The target was UPF0212 protein Mlab_0931 from Methanocorpusculum labreanum.

Target sequence: MSDYRVTLEAGWTVKDVESVQDAIGIAVSEAGKRLHPSAKFVDVDVMNMPCPYCGKEINTALVIARTGLVGLLLSMKVFKAENPEHAVHIAKSVIGRALRDVSLSTYSVELIEGDEIAE

Starting minibinder sequence: NSPNYEKGVSGYKLLIRHAVNQMKTADRDLKRNLKGLMIKAVEILIEVARAYGVEDDVEEYERLVKLAENAGDDYDEIIKIFEDFLNQ

This is the structural model for those sequences.
């Protein structure tokens, strides 16, 4: 059994926003508020992607007509999982229970090594 | 395809997938705004595919925009069009 950091991706809709930066702030805040009662240990961040025109990292977000879509990364530690797939299942269960109507996909699974030493 | 291309496509597809799911229960004003966002996201994907030289994707995305525009205010049709695209 090992510890894993599981990161899930999710989409978020915001209303009454004028800019991408406002949409990001609201999405992160709303997701954090939804997670706070039962899953406050989940880290919420905006998803990034390469800019289609220059390749620089940009936020995964879009605003048109005061409606925004924001990509979020939801990250948590999963302790004593049997394997990475088991860790993902646990994370989807924990986060999905708090965010019931949000579709979740796996973004990454990282083994947390306490015993591997780079000498 | 380049890992950066795949990441860019995946990011916009995530936004589109969320918008499609939201459209199923949205009121009329939100449905209209979600359609605009979905089409804009695909238009960006066209430019990304062109920049990376992925011509099969350019053709697919251009067809998707045409189908979505031709559907007008038939949001049930728009949902079907985009679900077919996302589930390939």
């Amino acid at each position: 059994m090992s510890d894993y950091r599981v990161t899930l991706e999710a989409g978020w809709t915001v209303k009454d926003v004028e800019s991408v930066q406002d949409a990001i702030g609201i999405a992160v805040s709303e997701a954090g508020k939804r997670l706070h009662p039962s899953a406050k240990f989940v880290d919420v961040d905006v998803m990034n992607m390469p800019c289609p025109y220059c390749g620089k990292e940009i936020n995964t977000a879009l605003v048109i007509a005061r409606t925004g879509l924001v990509g979020l990364l939801l990250s948590m530690k999963v302790f004593k999982a049997e394997n990475p797939e088991h860790a993902v299942h646990i994370a989807k269960s924990v986060i999905g229970r708090a965010l019931r109507d949000v579709s979740l996909s796996t973004y990454s699974v990282e083994l947390i090594e306490g015993d591997e030493i780079a000498e | 395809n380049s890992p950066n291309y795949e990441k860019g496509v995946s990011g916009y597809k995530l936004l589109i997938r969320h918008a499609v799911n939201q459209m199923k229960t949205a009121d009329r004003d939100l449905k209209r705004n979600l359609k605009g966002l979905m089409i804009k996201a695909v238009e960006i994907l066209i430019e990304v595919a062109r920049a990376y030289g992925v011509e099969d994707d350019v053709e697919e995305y251009e067809r998707l925009v045409k189908l979505a525009e031709n559907a007008g205010d038939d949001y049930d049709e728009i949902i079907k069009i985009f679900e077919d695209f996302l589930n390939q």

All structures and binding outcomes here were predicted by computer, and none was measured.

The first design combined K7Y and Y12V in binder helix 1, where K7 lay against target P50 and Y12 against target M49. Predicted binding came out about level with the starting sequence, which remained the working design. Y7 hydrogen-bonded to target E57 and the N48 backbone, and V12 still met M49, but the added bonds brought no net gain.

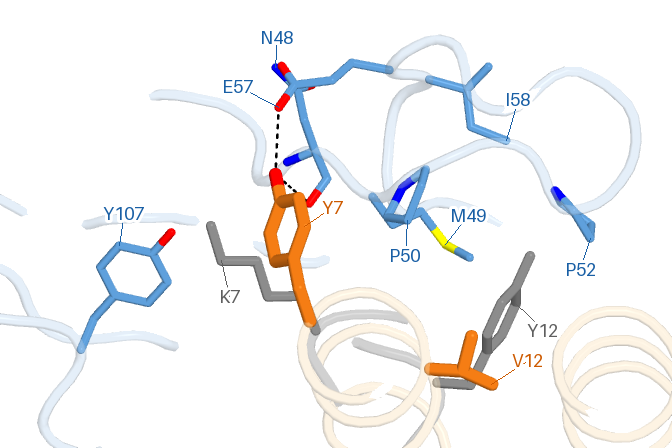
K7Y and Y12V near target N48, M49, P50 and E57, with old side chains gray, new ones orange and target residues blue. Dashes in these pictures mark polar contacts in a single prediction; the text follows the consensus of the predictions, so the two can differ.

L15Y replaced a helix 1 leucine nestled among target T60, A61, L69 and V70. It made for a far worse predicted binder. The tyrosine hydrogen-bonded to target T60, A61 and G71, but the binder shifted and its L14 left target E9 and A10. The larger ring probably did not fit the leucine's space.

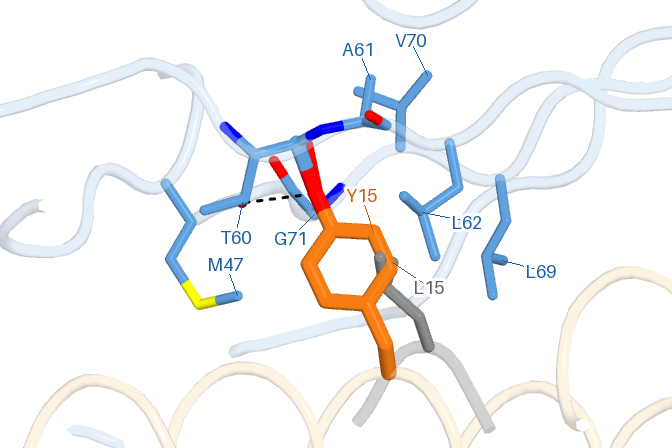
L15Y with target T60, A61, L69, V70 and G71.

L15F changed the same leucine, while Y12L replaced the tyrosine beside target M49. The pair produced much weaker modelled binding. F15 lost target V70, L12 met target P52, and the binder shifted again. Ring bulk at position 15 was the likely cause, although Y12L may have contributed.

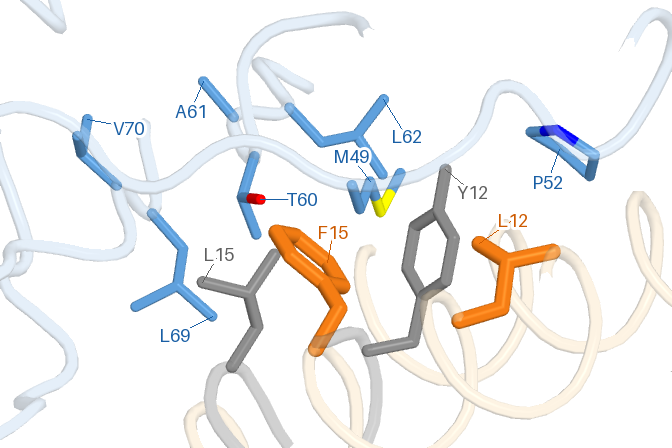
L15F and Y12L with target M49, P52, L62, L69 and V70.

N21Q lengthened a helix 1 side chain that only grazed target S103. Following this mutation, the complex was predicted to be more stable, and N21Q entered the working design. Q21 made no lasting contact with the target. Binder Y12 gained packing against target L62, but the contacts offered no clear explanation for the improvement.

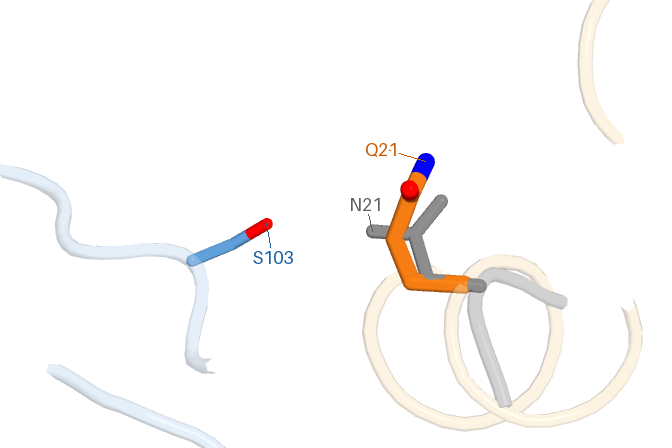
N21Q with target S103.

L30N replaced a helix 2 leucine that rested on target K15. Its computed affinity trailed the working design's by a wide margin. N30 hardly reached K15, and binder N4 and K7 came away from target P50. A short, neutral amide was probably a poor partner for the lysine's hydrocarbon stem.

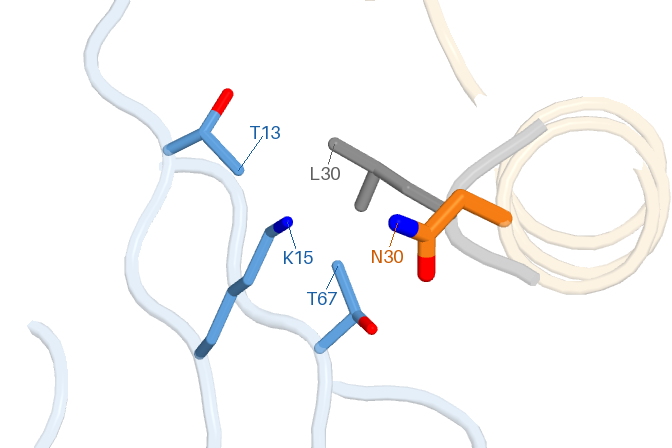
L30N with target T13, K15 and T67.

L30D changed that leucine again, together with K40L at a helix 2 lysine lying against target I64. Predicted affinity stood about level with the working design's, and neither mutation was kept. D30 formed a salt bridge with target K15, while L40 only brushed target L62. Charge pairing may have made up for the lost packing in a way that asparagine could not.

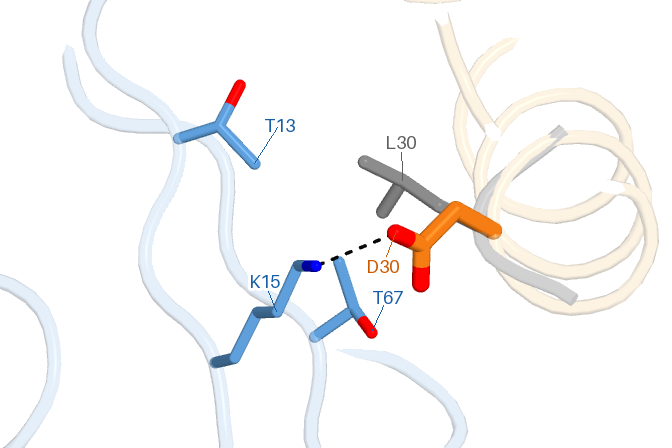
L30D with target T13, K15 and T67.

K7R altered the lysine on target P50, and E69R altered a helix 3 residue with no sustained target contact. The result was a gain in predicted binding, and both were carried forward. R7 kept P50 and added a salt bridge to target E57 and a hydrogen bond to the target N48 backbone. R69 made no stable contact. The reach of R7 was a plausible cause, though the mutations were not tested separately.

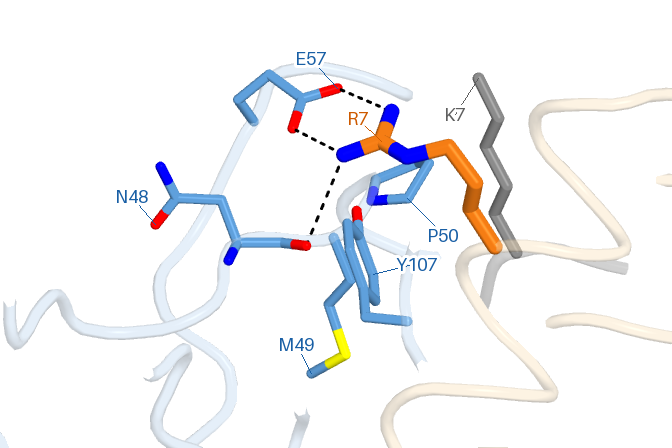
K7R with target N48, P50 and E57.

N33D put a charge on a helix 2 residue that hydrogen-bonded to and packed against target T67. In the prediction it made for a far worse binder. D33 kept both contacts, but elsewhere binder R7 lost its bond to target N48, L14 left target A10 and L15 left target V70. These distant changes may have mattered, as the local contacts did not explain the loss.

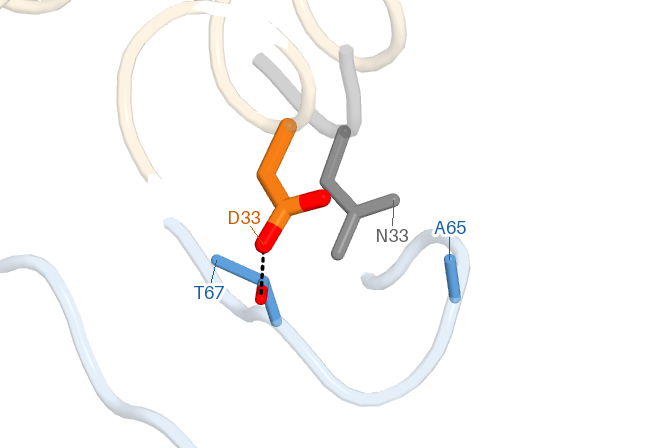
N33D with target A65 and T67.

R7F removed the arginine that engaged target N48, P50 and E57. What it produced was weaker predicted binding. F7 only skimmed target M49 and P50, apparently offering too little packing to replace the salt bridge and hydrogen bond.

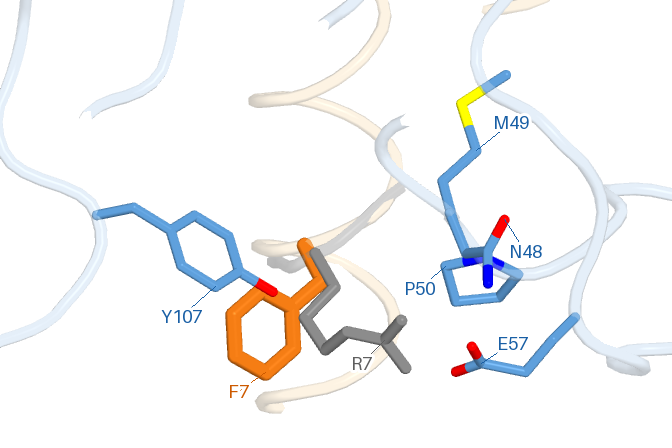
R7F with target N48, M49, P50 and E57.

R7A shortened the same arginine, and A41L enlarged a helix 2 residue just within reach of target L62. With both in place, the modelled complex was less stable. A7 retained only target P50, and L41 settled against L62, while binder L37 lost target V63. Either the missing polar bonds or crowding along helix 2 could have been responsible.

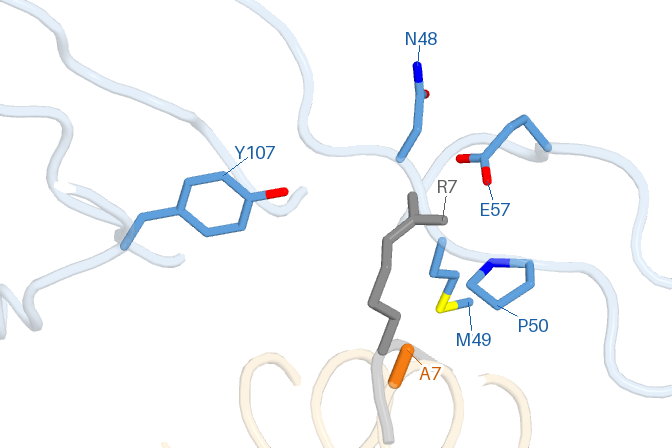
R7A with target N48, P50 and E57.

R7V also replaced that arginine, this time with N33T at the asparagine bonded to target T67. Their computed affinity roughly equalled that of the working design, which stayed unchanged. V7 scarcely met the target, T33 lay against target I64 and T67, and binder Y12 gained a hydrogen bond to the target N59 backbone. These new contacts may have offset the loss of arginine.

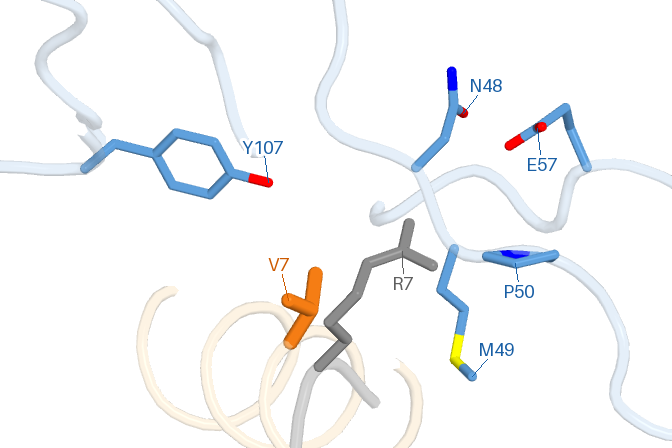
R7V with target N48, P50, E57 and Y107.

Q22Y replaced a helix 1 glutamine hydrogen-bonded to target T13, and A41W replaced the alanine near target L62. Predicted affinity stood far below the working design's. The binder could not be placed reliably, so no new contacts could be assigned. One or both rings may have been too bulky for the interface.

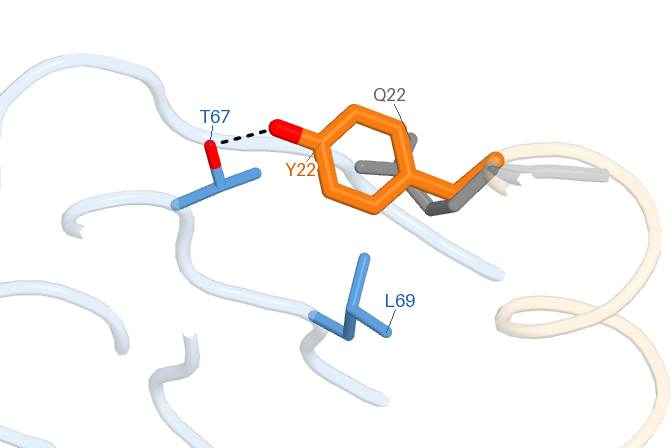
Q22Y with target T67 and L69, the old binder overlaid on the new pose.

L14Q changed a helix 1 leucine that covered target E9, A10 and M47. The result was a large loss in predicted binding. Q14 hydrogen-bonded to E9 and kept M47 but not A10, and binder L15 lost target V70. A polar bond seemed a poor exchange for nonpolar cover over this strand.

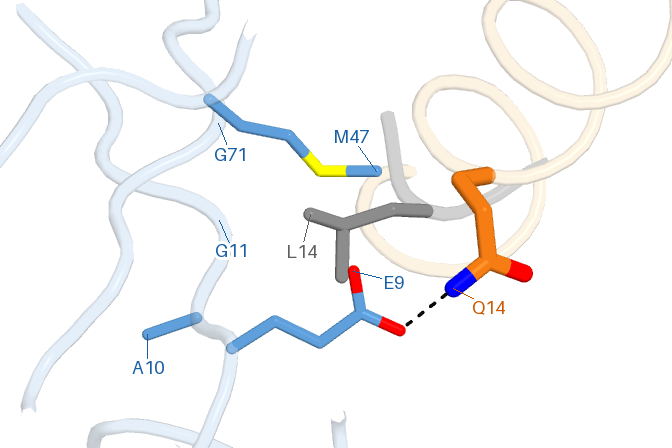
L14Q with target E9, A10 and M47.

Y12A removed the ring beside target M49. It made for an essentially unchanged binder in the prediction and was not kept. A12 had little contact with M49, while binder I44 moved from target P52 to L62. The ring appeared dispensable, in keeping with the earlier design containing Y12V.

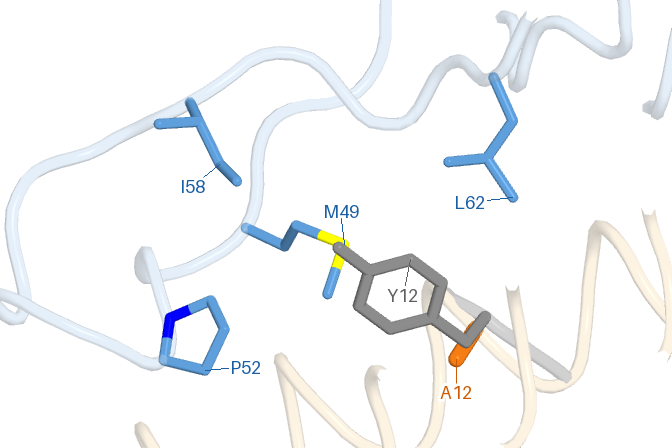
Y12A with target M49, P52 and L62.

L15Y was next paired with L37A in helix 2. Both leucines touched target L62 and L69, with L15 also on target T60, A61 and V70, and L37 on target V63, I64 and T67. The pair produced much weaker computed binding. Y15 added hydrogen bonds to the target backbone, but A37 reached only I64 and L69. Lost packing may have hurt, although L15Y had already been very costly alone.

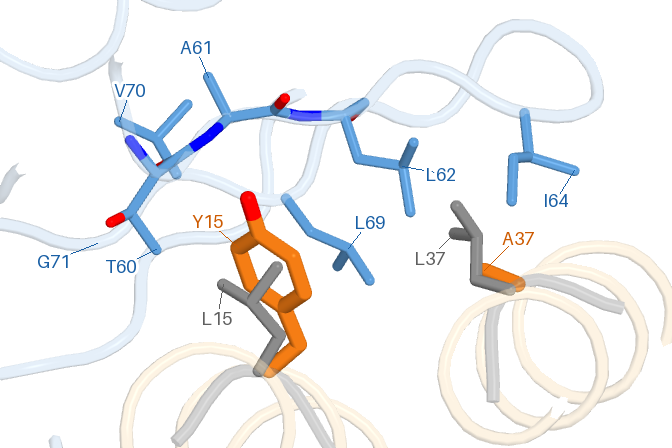
L15Y and L37A with target T60, L62, I64, L69 and V70.

H18Y replaced a helix 1 histidine that hydrogen-bonded to target G11 and T13 and leaned on W12. Afterwards the modelled complex was about equally stable, and the histidine stayed. Y18 bonded to the backbone of target G11 and S103 and lay against A10, apparently trading one set of contacts for a comparable one.

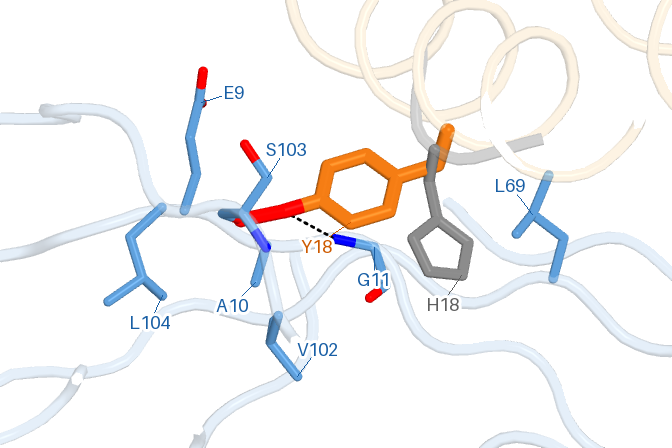
H18Y with target A10, G11 and S103.

N33D, at the asparagine bonded to target T67, was combined with E47F, at a helix 2 glutamate resting on target Y53. Their predicted affinity exceeded the working design's, and both were adopted. D33 held T67, F47 packed against target P52 and Y53, and binder K40 gained a hydrogen bond to the target V63 backbone. Only E47F separated this design from N33D alone, so it accounted for the reversal, probably because a phenyl ring suited the proline and tyrosine rings. Whether D33 helped alongside it was unresolved.

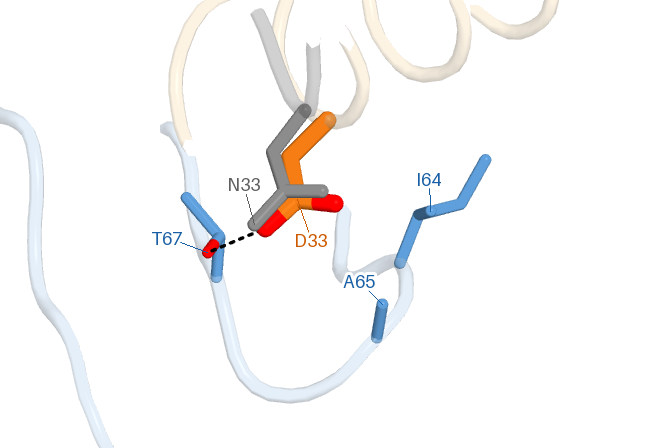
N33D with target I64, A65 and T67.

Y12H changed a tyrosine now lying on target T60, and L34Y changed a helix 2 leucine at the fringe of target L69. Computed affinity stood about level with the working design's, and neither was retained. H12 kept T60, and Y34 packed against L69 and hydrogen-bonded to target T13. Binder Q22 lost its own bond to T13, so the effects may have cancelled.

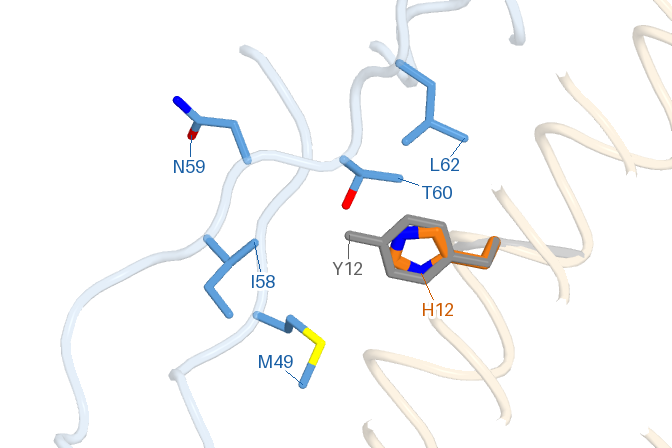
Y12H with target M49, T60 and L62.

Q22N shortened the glutamine bonded to target T13, and G36F added a ring where helix 2 just approached target I64. The result was near parity in predicted binding, and the working design was unchanged. F36 lay against I64, but N22 nearly lost T13 and binder K40 lost its bond to target V63. New packing may have balanced the missing bonds.

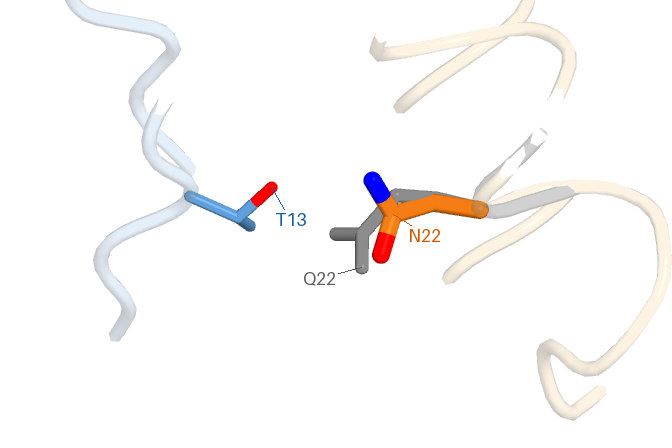
Q22N with target T13.

The best design overall carried K7R, N21Q, N33D, E47F and E69R. It was predicted to bind far better than the start, with a confidently modelled interface.

Final sequence: NSPNYERGVSGYKLLIRHAVQQMKTADRDLKRDLKGLMIKAVEILIFVARAYGVEDDVEEYERLVKLARNAGDDYDEIIKIFEDFLNQ

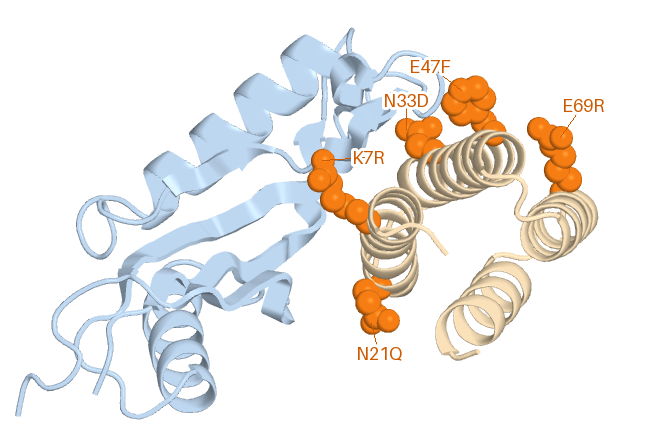
The final complex, with the target pale blue, the binder pale orange and side chains that differ from the start as orange spheres.

The predictions favored a binder that laid aliphatic side chains from two helices across the target's strands: L14 on target E9, A10 and M47, and L15 and L37 around target L62 and L69. Of these, L37 was never varied alone. They also favored an aromatic ring at binder position 47 against target P52 and Y53. Target K15 was suited by leucine at binder position 30, or possibly by a salt-bridging aspartate.

Around this core, hydrogen-bonding side chains at binder positions 18, 22 and 33 met target G11, T13 and T67. Arginine was a favored choice at position 7, near target N48, though its salt bridge to E57 did not persist in the final design and valine was tolerated alongside N33T. Glutamine was preferred at position 21 for no evident reason, and position 12 was permissive. The binder changes to avoid were aromatic rings at position 15, neutral amides at 14 or 30, the Q22Y and A41W pair, and N33D without E47F.